Client: What is the target, and where does the binder sit?

Consultant: It is a rhodanese domain-containing protein from Deinococcus sp. Leaf326, possibly just one domain of it. The site spans strands, neighbouring loops and a helix near the C-terminus. Every structure and outcome here is predicted by computer, not measured.

Client: The target sequence is: MPGLTLVDLRADDDRGAAPLIAPGARQVLTLTLDEIEDGTHGLTPAAGSMVVVCERGARSQLAARYLRADGLDAQAWPGGWDSFAAALKDS

The starting nanobody is: QVQLVESGGGLVQPRGSLRLSCAASGFTSRILLMSWYRQAPGKEREMVSTILSEGDGTNYSDSVKGRFTISRDNAKNTVYLHMNSLKPEDTAVYYCNAVSLYSSPWGQGTQVTVSS

A model of the two together, with the target as the first chain:
Amino acid sequence: MPGLTLVDLRADDDRGAAPLIAPGARQVLTLTLDEIEDGTHGLTPAAGSMVVVCERGARSQLAARYLRADGLDAQAWPGGWDSFAAALKDS
Amino acid sequence: QVQLVESGGGLVQPRGSLRLSCAASGFTSRILLMSWYRQAPGKEREMVSTILSEGDGTNYSDSVKGRFTISRDNAKNTVYLHMNSLKPEDTAVYYCNAVSLYSSPWGQGTQVTVSS
């Protein structure tokens, strides 16, 4: 049954204005790029496949590279929040 | 409902090649990514490769990097796994998985057997 883990890098204000609601996801996590870069994110391969999203897409690309260097199956959603939100609405 | 149909498995000699296909149908929500997993007898199912439905995002397990290539055709909701330089250790049932907002169905699997 496990689905996608979503990692939301957006700042508190952005998340408050446009909450990430994904009831079908395995989990939705809020992390910062600093936590991911420093390796303090706490994620393991048990989290399964991950998609990382940020406001504009650039920070998520960098975060996904750090997570992959930690051995995790992580990819950044291209095009940032607007692209990701549009993909969710297609559901 | 979303259904996933794998094909392309079979018996192959070491160093041989195969191309697996997985066609998704019955889509009621957008597929965000598709993956290949495999399970050998007595082992847990493991990720082989993953591809996003948008952009160039792909990932591979270390055991297959440089030998396997994942690709997609979004118009057909189909993902492919090109397997080269096959080894006996690659023998497994290969499963396709698609993830959308509300479901993450699995295919029934296709057997790949690499024998000497």

Numbering runs sequentially along each chain, with no antibody scheme. What does a trial of E to T at binder position 54 and S to Y at position 104 do?

Consultant: E54 in CDR2 rests against target W77 and hydrogen-bonds to it and S83, while S104 in CDR3 bonds to the P2 backbone. The design ranks lower than the start, which remains the running best. No reliable pose emerges, so neither replacement can be singled out.

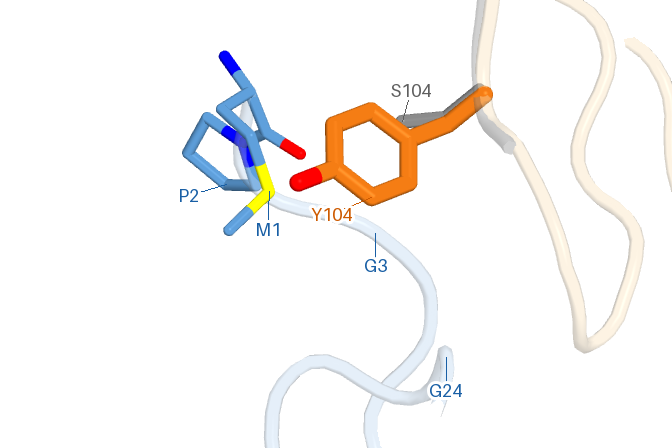
S to Y at position 104, overlaid on the earlier pose near target P2 and G24, with the old side chain gray, the new orange and target residues blue. The close-ups each come from a single predicted structure, whose polar contacts are dashed; the text follows the consensus of the predictions, so the two can differ.

Client: What about R to W at position 30 with L to N at position 52?

Consultant: R30 in CDR1 touches target A87 and forms a salt bridge with D90; L52 in CDR2 lies against Q75 and W77. Predicted binding is weaker, and the placement is uncertain. Losing either the charge pair or the nonpolar contact could be responsible.

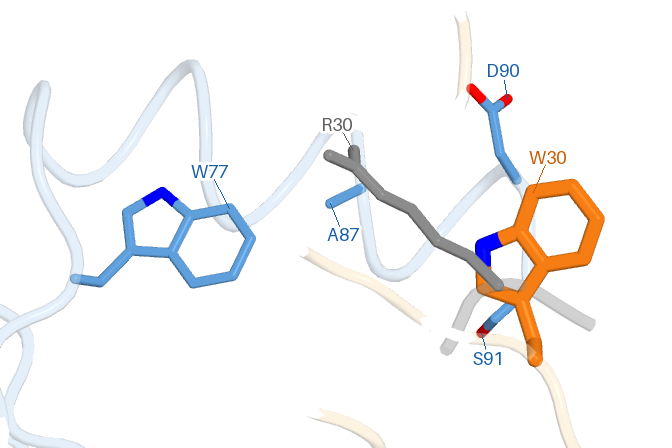
R to W at position 30, with target W77, A87 and D90.

Client: And V to N at position 99?

Consultant: V99 in CDR3 contacts target L4. The modelled interface improves, making this the running best. N99 keeps that contact and hydrogen-bonds to the L4 backbone, so a small amide probably suits the exposed main chain there. Binder T50 also gains a bond to Q75, while E54 loses its bond to S83.

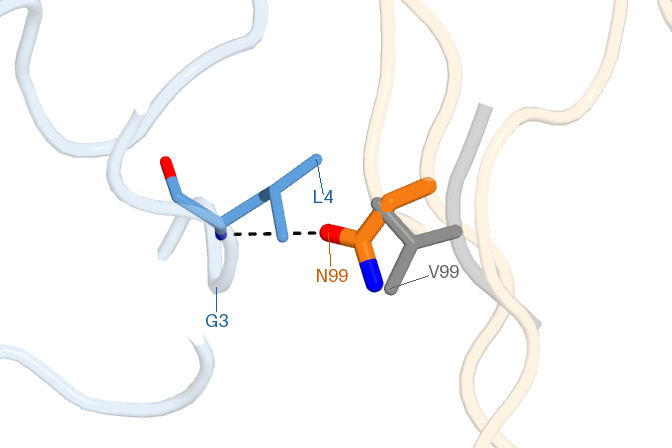
V to N at position 99, beside target G3 and L4.

Client: What happens with L to F at position 52?

Consultant: The leucine sits against target Q75 and W77. Predicted affinity falls. The ring additionally reaches A76 and P78, but binder L32, M47 and T58 lose contacts with W77, D73 and Q75, respectively. The extra bulk may unseat its neighbours.

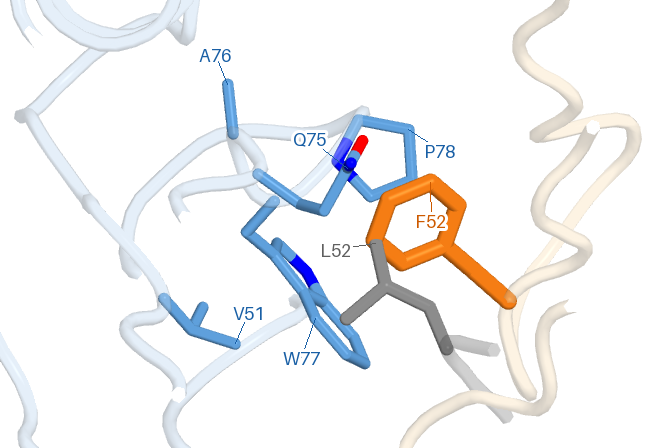
L to F at position 52, with target Q75 through P78.

Client: How about T to V at position 50 and G to A at position 57?

Consultant: In CDR2, T50 hydrogen-bonds to target D73 and Q75, and G57 only grazes Q75. The pair ranks lower. The pose shifts, with V50 against Q75 and A57 against P78, and binder N59 loses its bond to D73. Removing threonine's hydroxyl may disrupt this polar network, though its effect is not isolated.

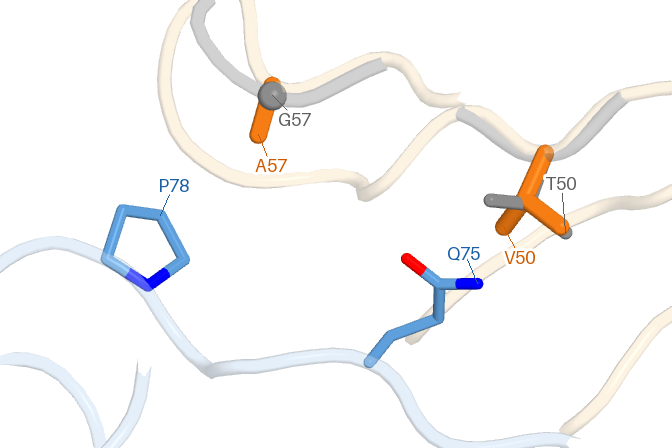
T to V at position 50 and G to A at position 57, near target Q75 and P78, with the old binder overlaid on the new pose.

Client: Take S to R at position 35 with Y to M at position 102.

Consultant: S35 in CDR1 just brushes target S49, and Y102 in CDR3 rests on P23. The modelled interface deteriorates sharply. R35 bonds to S49 and pairs with D73, and M102 meets G24, but binder T50 loses both hydrogen bonds. The arginine may displace existing partners of D73.

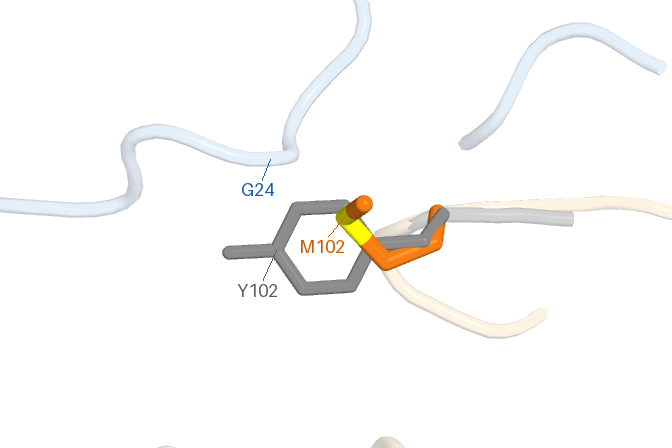
Y to M at position 102, beside target G24, with the old binder overlaid on the new pose.

Client: And L to G at position 52 with S to R at position 104?

Consultant: L52 lies against target Q75 and W77, and S104 touches P2. This design is predicted to bind worse. In a shifted pose, G52 hardly reaches the target, while R104 bonds to S49 and Q75 and forms a salt bridge with D73. Those gains may not repay the lost packing, which includes binder L32 against L4 and W77.

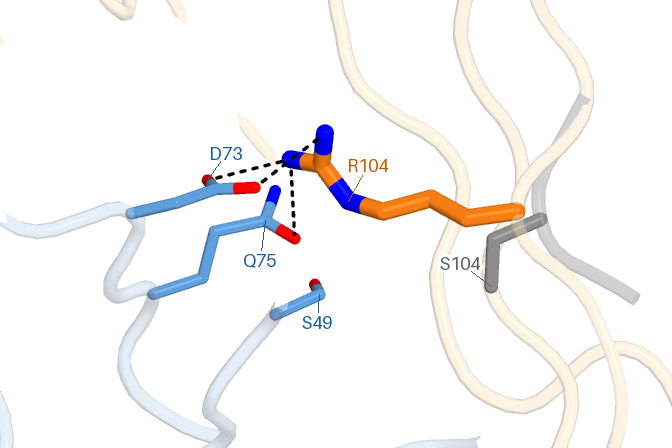
S to R at position 104, with target S49, D73 and Q75 and the old binder overlaid on the new pose.

Client: What does L to I at position 33 do?

Consultant: L33 in CDR1 contacts target L4. Predicted affinity falls. The nanobody adopts a different pose, with I33 against W77 and P78. Branching closer to the backbone may fit poorly beside L4.

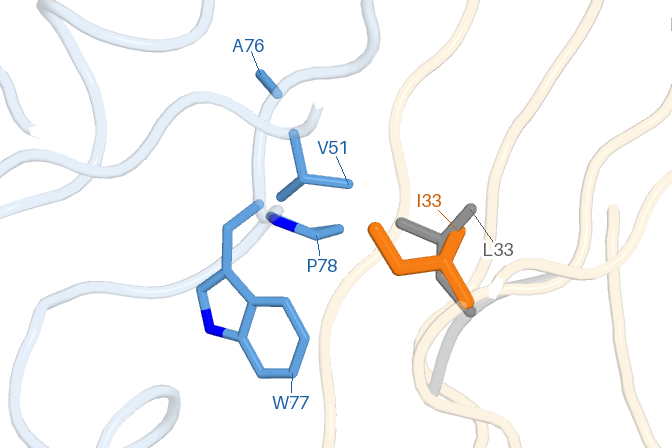
L to I at position 33, near target W77 and P78, with the old binder overlaid on the new pose.

Client: How about R to E at position 30 and L to K at position 32?

Consultant: R30 touches target A87, and L32 lies against L4 and W77. Predicted binding is much weaker, with no dependable pose. Glutamate may repel target D90, and lysine would bring charge into a nonpolar patch.

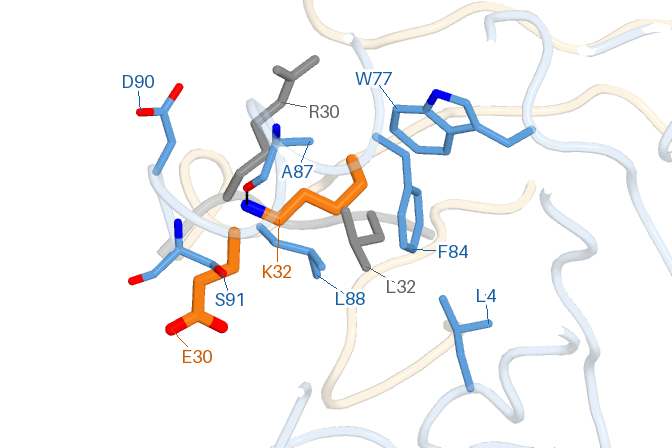
R to E at position 30 and L to K at position 32, with target L4, W77, A87 and D90.

Client: And E to F at position 54 with Y to L at position 102?

Consultant: E54 rests against target W77, and Y102 against P23. Predicted affinity rises, and both replacements join N99 in the running best. The pose shifts, costing binder T50 its hydrogen bonds. F54 nestles among V51, A76, W77 and P78, whereas L102 only skims P23 and G24. A ring plausibly suits that hydrophobic patch better than a carboxylate, but the credit cannot be divided.

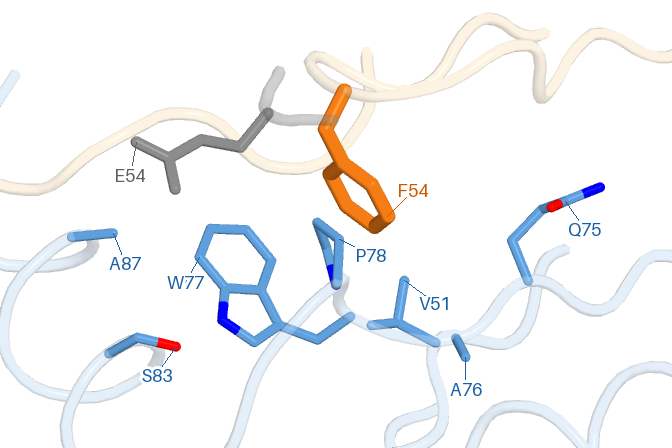
E to F at position 54, among target V51, A76, W77 and P78.

Client: What about L to Y at position 101?

Consultant: L101 in CDR3 touches target A22 and L88 and shares a backbone hydrogen bond with G24. The design ranks far lower. Y101 keeps these contacts and adds I21 and P23, but binder L33 leaves L4 and S49, and framework Y37 loses its bond to the P2 backbone. The larger ring may lever the binder away.

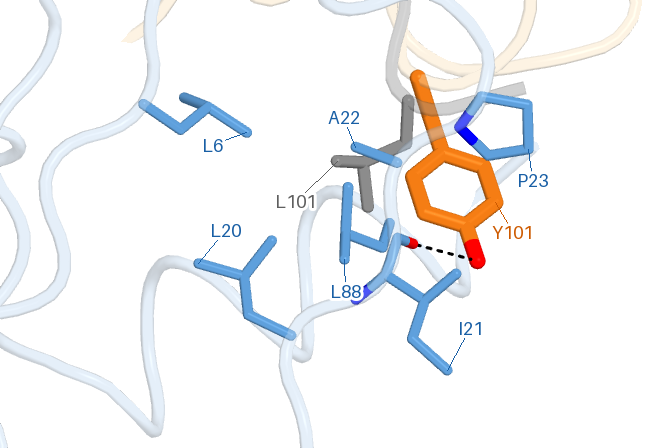
L to Y at position 101, with target I21, A22, P23 and L88.

Client: Consider L to D at position 32 and N to S at position 59.

Consultant: L32 now contacts target L4 and F84, and N59 in CDR2 hydrogen-bonds to D73. Predicted affinity falls steeply, and the pose is unresolved. Burying aspartate among hydrophobic residues is probably costly, and serine may be too short to reach D73.

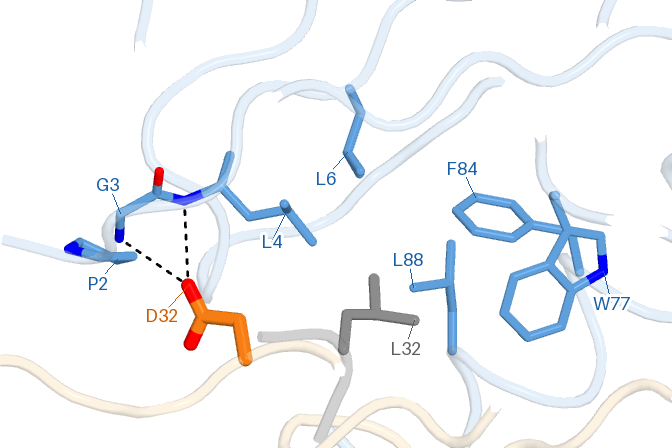
L to D at position 32, near target L4 and F84.

Client: And R to I at position 30 with L to Y at position 33?

Consultant: R30 lies along target A87 and L88, and L33 against L4 and S49. The pair is predicted to bind far worse. Without a trustworthy pose, contacts cannot explain this, although tyrosine may be too large for leucine's space.

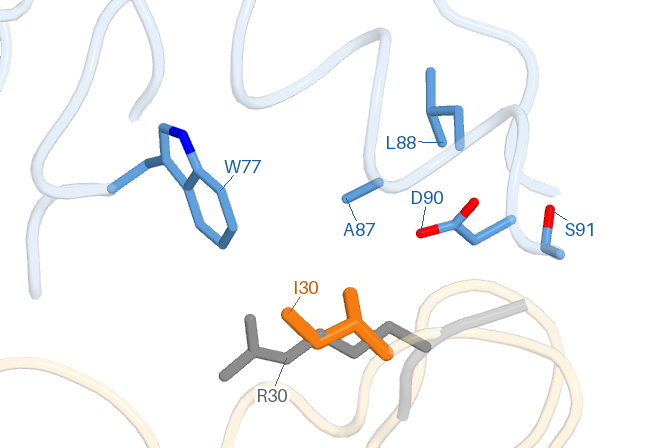
R to I at position 30, near target A87, L88 and D90.

Client: What follows from S to H at position 29?

Consultant: S29 in CDR1 makes only glancing contact with target L88 and S91. The modelled interface deteriorates. H29 finds no lasting partner, and binder Y37 loses its bond to P2; the contacts offer no clear cause.

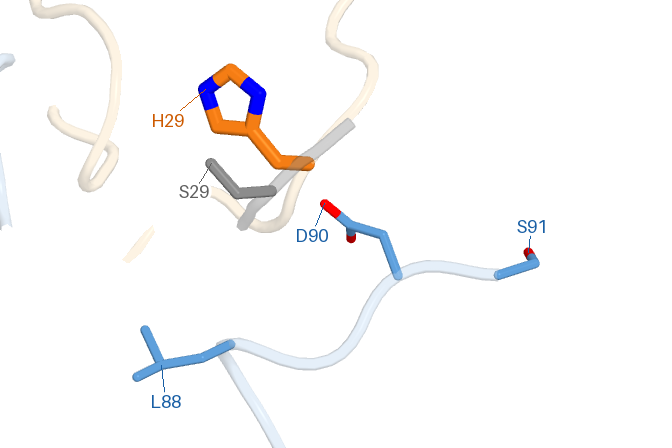
S to H at position 29, near target L88 and S91.

Client: How about G to A at position 57 with S to N at position 104?

Consultant: G57 grazes target Q75, and S104 grazes G24. Predicted binding is stronger, so both enter the running best. A57 now settles against Q75 and N104 against G24, suggesting that modest growth fills small gaps. Neither is tried alone, and A57 also appears in the lower-ranked design with V50, so its value may depend on context.

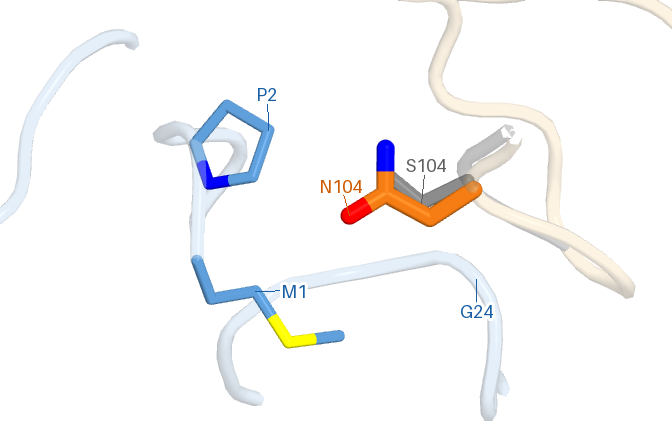
S to N at position 104, beside target P2 and G24.

Client: And L to F at position 33?

Consultant: The leucine touches target L4 and S49. The modelled interface deteriorates greatly, leaving no credible pose. Together with the isoleucine and tyrosine results, this suggests a space that needs leucine's shape as well as its hydrophobicity.

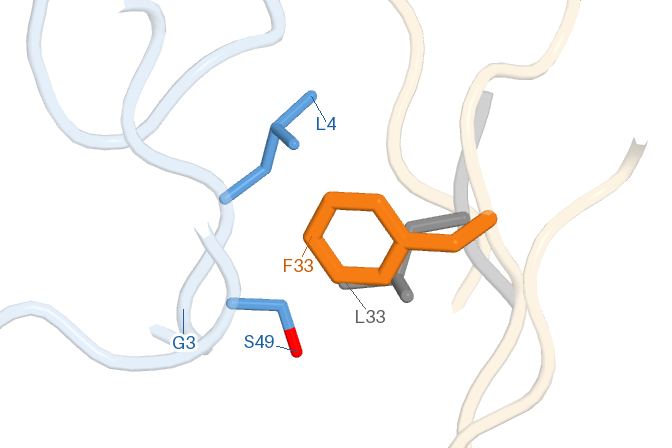
L to F at position 33, overlaid on the earlier pose near target L4 and S49.

Client: Which design is best overall?

Consultant: The one carrying F54, A57, N99, L102 and N104. It ranks far higher than the start, and its predicted interface is confident.

Its sequence is: QVQLVESGGGLVQPRGSLRLSCAASGFTSRILLMSWYRQAPGKEREMVSTILSFGDATNYSDSVKGRFTISRDNAKNTVYLHMNSLKPEDTAVYYCNANSLLSNPWGQGTQVTVSS

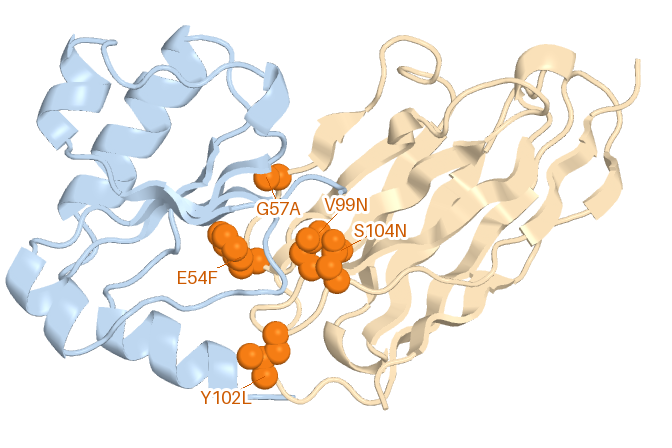
The whole final complex, with the target pale blue, the binder pale orange and side chains that differ from the start as orange spheres.

Client: What does this target want from a binder?

Consultant: The predictions favor a hydrophobic centre of well-fitted leucines: binder L32 against target L4, F84 and L88, L33 against L4 and S49, L52 against V51 and Q75, and L101 against A22 and L88. The best design also puts an aromatic ring at position 54, beside W77 and P78, and keeps R30 along A87 and L88.

Around that centre, they favor compact side chains. Binder N99 touches L4 and, in the final pose, bonds to the G24 backbone; N59 bonds to D73, N104 meets G24, and A57 meets Q75.

They disfavor aromatic rings at positions 33, 52 and 101 and, on evidence from paired replacements only, charge at 32, loss of arginine at 30, and arginine at 35 or 104. Added contacts at one position often come with losses elsewhere and a weaker predicted interface.